# Reshaping a nanobody's binding loops against DinB

The starting design is a 124-residue nanobody that cannot be placed with confidence anywhere on its target, the putative damage-inducible protein DinB. Every structure and every change in binding described here is predicted, not measured.

Target sequence: MTQIIEQVPVHLFNHLEREGAWSIGQVCQHLVMTELLFIKAIKQGLAADDLNAPSRQIDLLANEKRKFESPDFAKPQKDEVLTNEIMNKNLTETRRNLLKLIEGEEDLTIFNGKAAKHPFFKELSLKQWIELLYIHEARHISQILRIQRFNVP

Starting nanobody: QVKLEESGGGLVQAGGSLRLSCAASERTSSPLVFAWFRQAPGAEREFVAVINWDSGNTYYADSVKGRFTISRDNAKVTVYLQMNNLKREDTAVYFCAVNESGVFYPRPNYGYYWGQGTQVTVSS

Computed backbone of the complex, before any changes:
């Protein structure tokens, strides 16, 4: 992620392709805020006493193909001018905190058994929360690369 | 709840220096970001400087780069703002702020806990 946005010219970072579209900077802000929400959900699941993750198969790719309305916290601010430097630092720090949270557990199989509630999928195992974060990030990486490709002279 | 206590404000002549301190009431395992904001009379609270507690990474508003330095004392859970070459436009109430997310934004409405503020007045 950070290598991708390091190469984005300053004038493109906050460029809006059209009214209602997100700039690269706004996509980065959304990724940061979404990861903070996922970290919170995972922490809550780890603190729970029981192992009650659903056994049913859940199609996590549905999030990739459907645009769900983000919570207000995760939505970018309309008029905010964002810097590549701030977004790189924030993306790095949120990922470092996620990895510390995962690596702090000696037995990683607890991520299969513990769960947290999701607004669309109802309940996901903590492993599924991590998988969903990867899918969400990959979709937005593709969005950033598309903006960069089609808006560079 | 982290509680913050600022000190070190006062009256200083233009070109002078001050050092602000901000002590946190307790240590936490959460990622910490400490920031200084300031608010002049009739203005909105604006970002000054920030330090990520764990990494030591800093960032400054353009108006203070080269004049102000944010630093930390791990043993005391205290951050400092060294302000050099002070100007009249630096006159404001300075607020220490902390968040426990490890993410910093230069906006005052992002999830910060706030100190009560300390007055800095720069005279000609």
């Amino acid at each position: 992620m950070t290598q991708i946005i390091e190469q984005v010219p300053v004038h493109l970072f906050n460029h809006l392709e059209r009214e209602g579209a997100w700039s690269i900077g706004q996509v980065c802000q959304h990724l940061v805020m979404t990861e903070l929400l996922f970290i919170k959900a995972i922490k809550q699941g780890l603190a729970a006493d029981d192992l009650n993750a659903p056994s049913r198969q859940i199609d996590l790719l549905a999030n990739e193909k459907r645009k769900f309305e983000s919570p207000d916290f995760a939505k970018p601010q309309k008029d905010e001018v964002l810097t590549n430097e701030i977004m790189n630092k924030n993306l790095t720090e949120t990922r470092r905190n996620l990895l510390k949270l995962i690596e702090g557990e000696e037995d990683l199989t607890i991520f299969n058994g513990k769960a947290a509630k999701h607004p669309f999928f109802k309940e996901l195992s903590l492993k599924q929360w991590i998988e969903l974060l990867y899918i969400h990030e990959a979709r937005h990486i593709s969005q950033i690369l598309r903006i960069q490709r089609f808006n560079v002279p | 709840q982290v509680k913050l206590e600022e000190s070190g404000g006062g009256l200083v002549q233009a070109g002078g220096s001050l050092r602000l301190s901000c002590a946190a009431s307790e240590r936490t395992s959460s990622p910490l970001v400490f920031a200084w904001f300031r608010q002049a009379p009739g203005a909105e609270r604006e970002f000054v400087a920030v330090i990520n507690w764990d990494s030591g990474n800093t960032y400054y508003a353009d108006s203070v780069k080269g004049r102000f330095t944010i630093s930390r004392d791990n043993a005391k859970v205290t951050v400092y703002l060294q302000m050099n070459n002070l100007k009249r436009e630096d006159t404001a109430v300075y607020f220490c702020a902390v968040n426990e997310s490890g993410v910093f934004y230069p906006r005052p409405n992002y999830g910060y806990y706030w100190g009560q503020g300390t007055q800095v007045t720069v005279s000609s």

Residues are numbered sequentially along each chain, not by an antibody scheme.

## Y59N + R107G

Should Y59N + R107G be made, recognition of the target is predicted to deteriorate. The binder gives up an aromatic ring in CDR2 and a positive charge in CDR3. Neither version has a reliable pose, so contacts cannot explain the decline. The starting design stays.

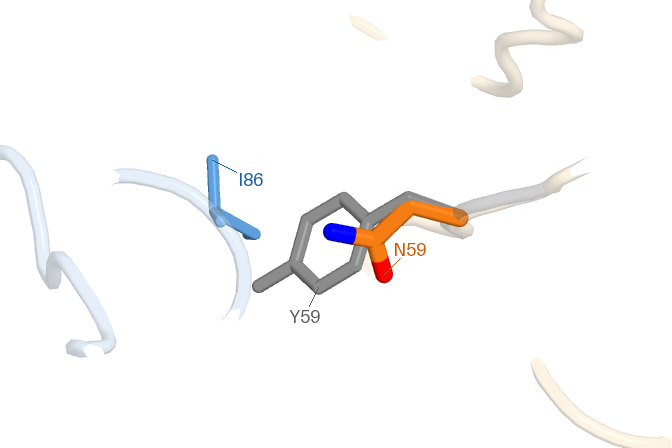
Y59N near target Ile86, with the old binder laid onto the new pose, the old side chain gray, the new one orange and target residues blue. Dashes in these pictures mark polar contacts in a single prediction; the description keeps to bonds found in a majority of the models.

## D54W + R107M

As a variant of the starting design, D54W + R107M is a weaker predicted binder. Two charged side chains become hydrophobic, but the placement remains too uncertain to show why this hurts. Both substitutions are dropped.

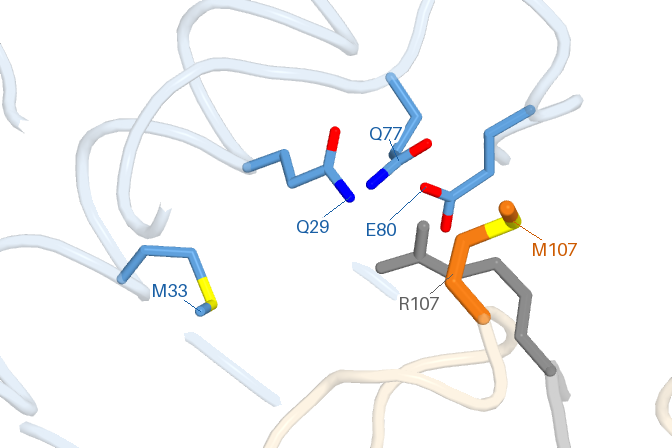
R107M with target Gln29, Met33, Gln77 and Glu80.

## N57D + R107N

Compared with the starting design, N57D + R107N produces tighter predicted binding. A credible pose emerges. In CDR2, Asp57 forms a salt bridge with target Lys89, while in CDR3, Asn107 rests against target Gln77 and makes a backbone hydrogen bond to target Glu80. The new charge pair may help orient the nanobody, although the two substitutions cannot be credited separately. This mutant becomes the best design so far.

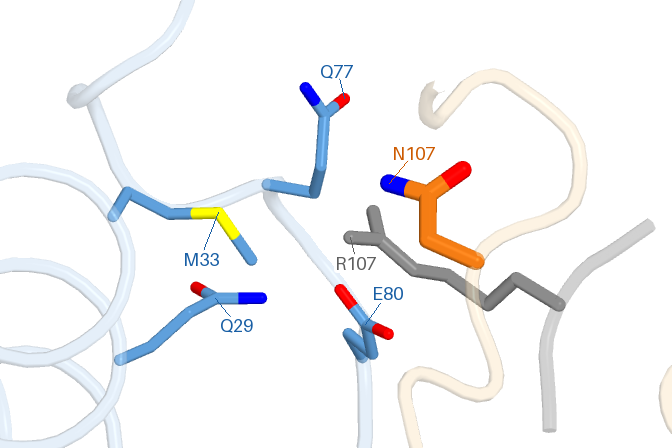
R107N with target Gln29, Met33, Gln77 and Glu80.

## Y110Q

For Y110Q, the prediction is essentially no change from the best design so far. Tyr110 in CDR3 lies against target Met33 and Phe73, whereas glutamine only grazes target Gln29, Met33, Gln77 and Glu80. Binder Asp57 also comes near the like-charged target Glu93. The ring's packing seems dispensable, but with nothing gained, tyrosine stays.

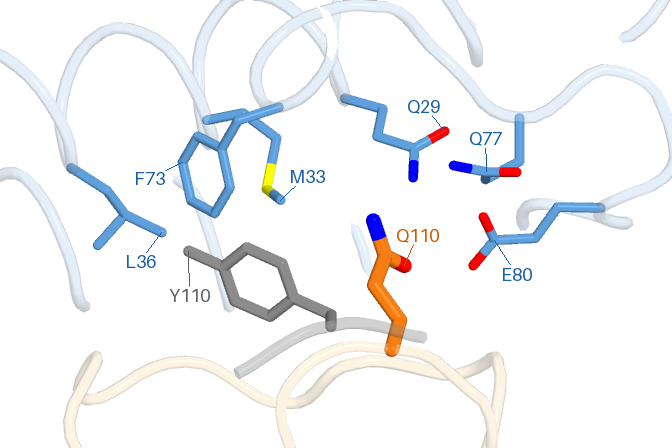
Y110Q with target Gln29, Met33, Leu36, Phe73, Gln77 and Glu80.

## V103F + N107K

Should V103F + N107K be made, recognition is expected to deteriorate sharply. Beforehand, Val103 in CDR3 nestles against target Leu36 and Asn90, and Asn107 meets target Gln77 and Glu80. Afterward, no dependable pose remains. A phenyl ring may be too bulky for the valine's place against the helices, though the lysine could share the blame. Neither is kept.

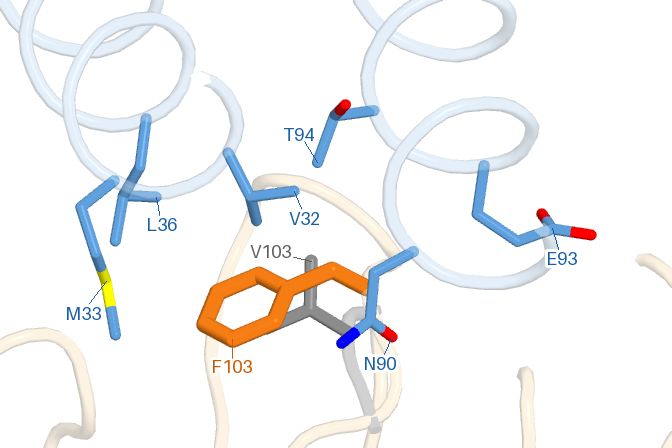
V103F with target Val32, Met33, Leu36, Asn90, Glu93 and Thr94.

## S55T + S101T

As a variant of the best design so far, S55T + S101T is a stronger predicted binder. Each substitution adds a methyl group while keeping a hydroxyl. In CDR2, Ser55 has no lasting contact, and Thr55 just brushes target Glu93 and Arg96. In CDR3, Thr101 preserves the serine's packing against target Leu36 but lacks its backbone hydrogen bond to target Asn97. Binder Asn107 also stops leaning on target Gln77.

These contacts do not explain the gain, which might come from branched side chains steadying the loops. Both threonines are carried forward.

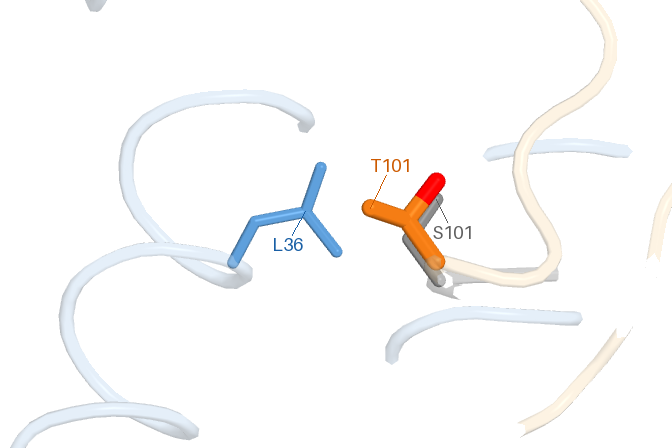
S101T beside target Leu36.

## P106V

Compared with the best design so far, P106V produces tighter modelled binding. Pro106 in CDR3 sits against target Ile86, while valine only skims that residue and target Glu80. Elsewhere, binder Asp57 gains packing against target Lys89. Since local contact lessens, the benefit may come from releasing proline's backbone constraint and letting the interface settle. Val106 is retained.

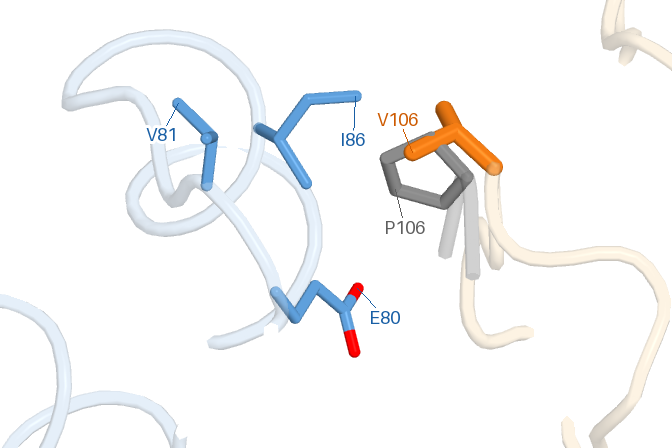
P106V with target Glu80, Val81 and Ile86.

## E100N + Y105F

For E100N + Y105F, computed binding is about level with the best design so far. In CDR3, position 100 has no stable target contact with either side chain, and the ring at 105 meets target Met33 with or without its hydroxyl. Binder Tyr59 gains a hydrogen bond to target Thr83, without evident net benefit. The pair is set aside.

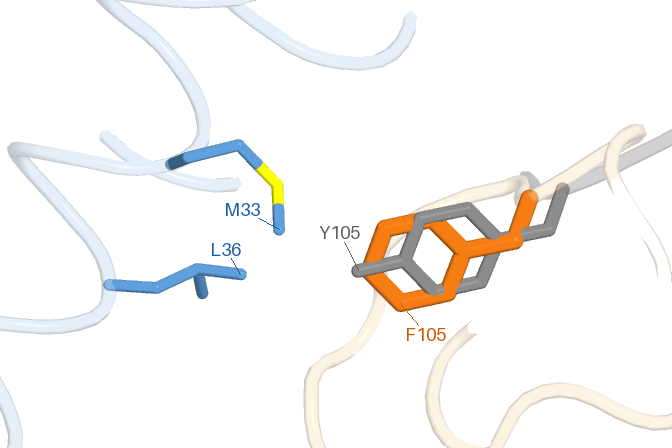
Y105F with target Met33 and Leu36.

## V33A + Y105F

Should V33A + Y105F be made, recognition is predicted to improve. Where binder Tyr105 touches target Met33, Phe105 also reaches target Leu36, a hydrophobic patch suited to a nonpolar ring. Binder Thr101 gains a backbone hydrogen bond to target Asn97, while binder Val103 loses contact with target Val32.

Position 33 in CDR1 has no persistent target contact before or after. Because Y105F brings no gain alongside E100N, the smaller alanine may help indirectly by repositioning the loops, or E100N may mask a benefit of the phenylalanine. Both V33A and Y105F are kept.

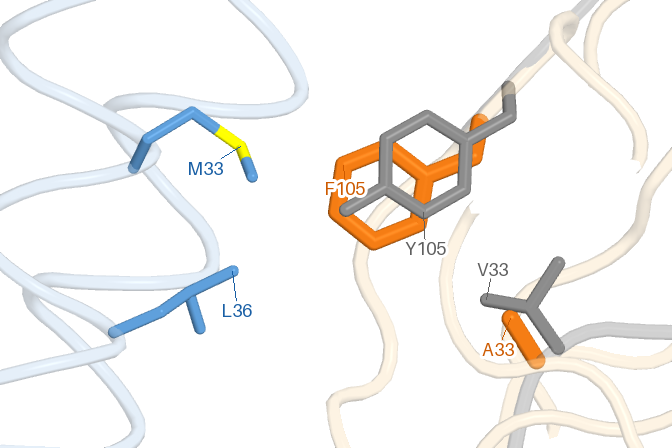
Y105F and V33A with target Met33 and Leu36.

## N52D

As a variant of the best design so far, N52D is a weaker predicted binder. Asn52 in CDR2 hydrogen-bonds to target Glu93. Aspartate instead packs against target Lys89 and forms a salt bridge with it, but also puts a negative charge near Glu93. Repulsion and the loss of a hydrogen-bond donor probably outweigh the new ion pair, which shows why a charge must be judged against all its neighbours. Asn52 stays.

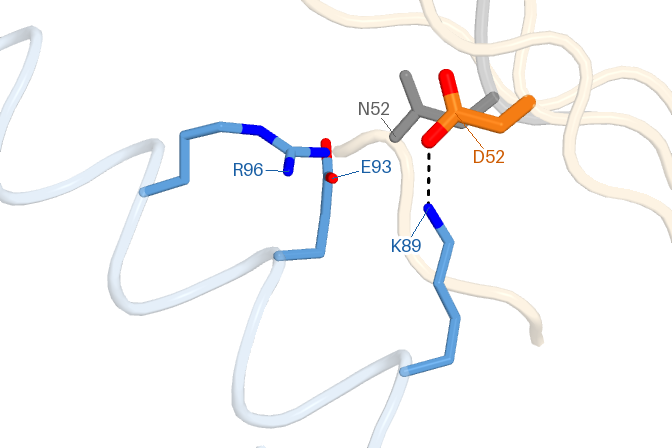
N52D with target Lys89, Glu93 and Arg96.

## N52L + V103I

Compared with the best design so far, N52L + V103I produces looser predicted binding. Binder Leu52 touches target Glu93 but cannot replace the asparagine's hydrogen bond. Binder Ile103 keeps the valine's contacts with target Leu36 and Asn90 and adds Glu93 and Thr94. Binder Tyr59 and Phe104 gain packing against target Lys89 and Glu93, respectively.

Meanwhile, binder Asp54 loses its salt bridge to target Arg96, and binder Asp57 loses both its salt bridge and its packing with target Lys89, ending up near the like-charged Glu93. Extra packing appears to be poor compensation for these polar interactions. The mutant is discarded.

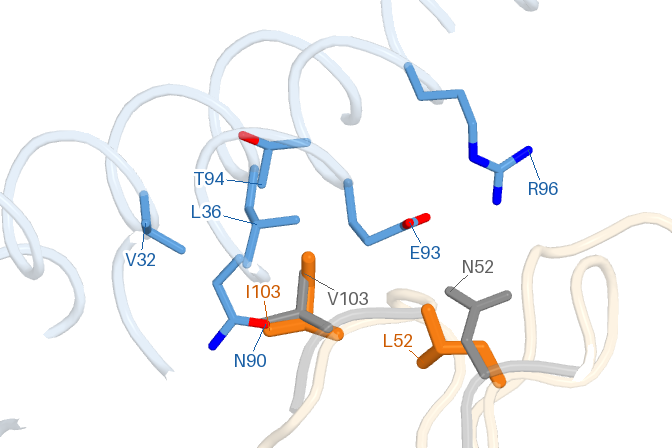
V103I and N52L with target Val32, Leu36, Asn90, Glu93, Thr94 and Arg96.

## F104L + N107R

For F104L + N107R, the prediction is little change from the best design so far. In CDR3, Leu104 reproduces the phenylalanine's packing against target Ile86 and Lys89 and its backbone hydrogen bond to target Asn90. Arg107 replaces a hydrogen bond to target Glu80 with a salt bridge, lying along both that residue and target Gln77.

Binder Thr58 gains a backbone hydrogen bond to target Lys89, binder Tyr110 hydrogen-bonds to target Glu80, and binder Val103 again meets target Val32. However, binder Asp57 loses its salt bridge to Lys89, possibly offsetting these gains. Neither substitution is adopted.

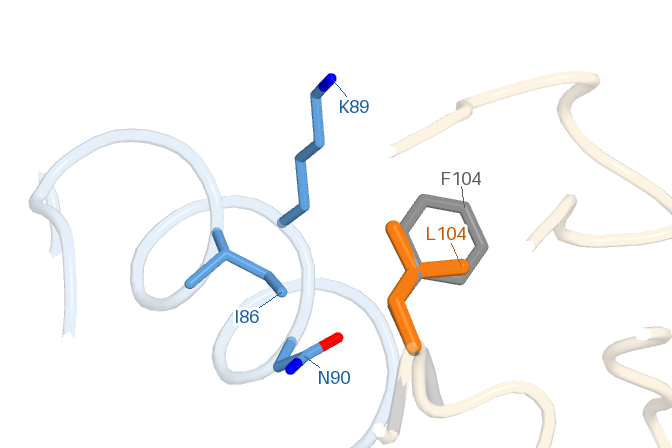
F104L with target Ile86, Lys89 and Asn90.

## P31N + L32S

Should P31N + L32S be made, recognition is expected to continue much as before. Pro31 in CDR1 rests on target Asn97. Asparagine keeps that contact and adds hydrogen bonds to target Asn97 and Lys100, while position 32 makes no consistent contact in either form. The new bonds may do little more than replace bonds to water. Pro31 and Leu32 remain.

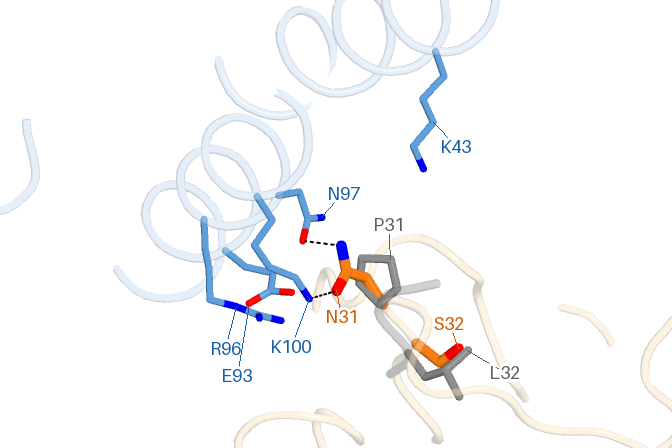
P31N and L32S with target Lys43, Glu93, Arg96, Asn97 and Lys100.

## T58Y + T101N

As a variant of the best design so far, T58Y + T101N is predicted to bind about equally well. Despite its size, Tyr58 in CDR2 only grazes target Lys89, as threonine does. Binder Asn101 preserves both the packing against target Leu36 and the backbone hydrogen bond to target Asn97. Unchanged contacts fit the level outcome, and both threonines stay.

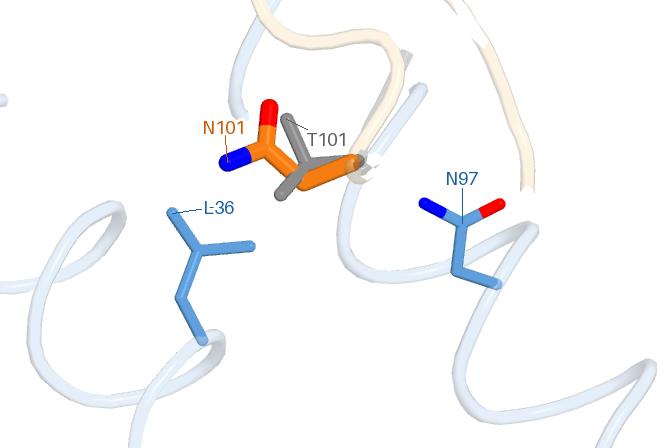
T101N with target Leu36 and Asn97.

## N107H

Compared with the best design so far, N107H produces roughly equivalent computed binding. Binder Asn107 hydrogen-bonds to target Glu80, whereas histidine makes only glancing contact with target Asp79 and Glu80. This single substitution suggests that the bond contributes little. Asn107 is retained.

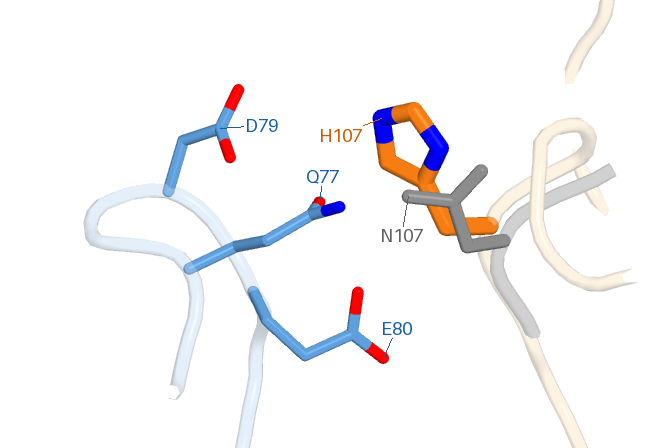
N107H with target Gln77, Asp79 and Glu80.

## What DinB wants from a binder

The best design overall carries V33A + S55T + N57D + S101T + Y105F + P106V + R107N. It is predicted to bind far better than the starting design, and its interface is modelled with moderate confidence.

Final nanobody: QVKLEESGGGLVQAGGSLRLSCAASERTSSPLAFAWFRQAPGAEREFVAVINWDTGDTYYADSVKGRFTISRDNAKVTVYLQMNNLKREDTAVYFCAVNETGVFFVNPNYGYYWGQGTQVTVSS

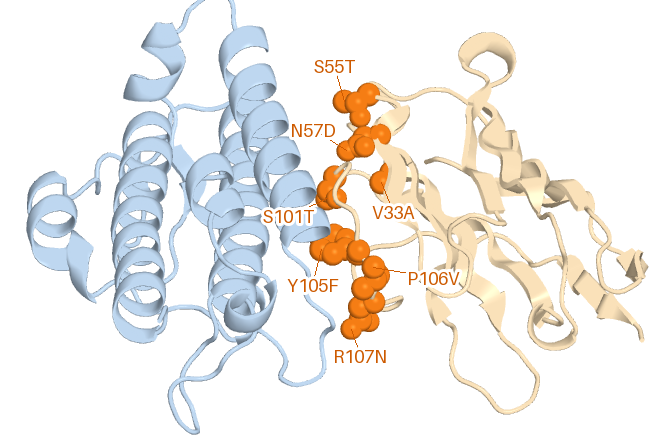
The final complex, with the target pale blue, the binder pale orange and side chains that differ from the start as orange spheres.

The predictions favor a hydrophobic stretch of CDR3 laid against the target's helices. Binder Val103 meets target Leu36 and Asn90, Phe104 covers target Ile86 and Lys89, and Phe105 covers target Met33 and Leu36. Backbone hydrogen bonds link binder positions 101 and 104 to target Asn97 and Asn90, and valine is preferred to proline at 106.

In CDR2, they favor polar groups matched to the target's mixed charges: a neutral hydrogen-bond donor at 52 for target Glu93, and aspartates at 54 and 57 for target Arg96 and Lys89. Binder Tyr59 adds a hydrogen bond to target Thr83 and packing against target Glu85 and Ile86. The binder's Ala33, Thr55 and Thr101 belong to favorable pairs, though their separate contributions are unknown.

Binder positions 107 and 110 tolerate some variation, and extra hydrogen bonds from position 31 bring no clear gain. The predictions argue against a negative charge at 52 and against trading CDR2's polar contacts for more packing. Less certainly, because the evidence comes from paired substitutions, they also discourage enlarging Val103 or replacing Asp54 or Tyr59.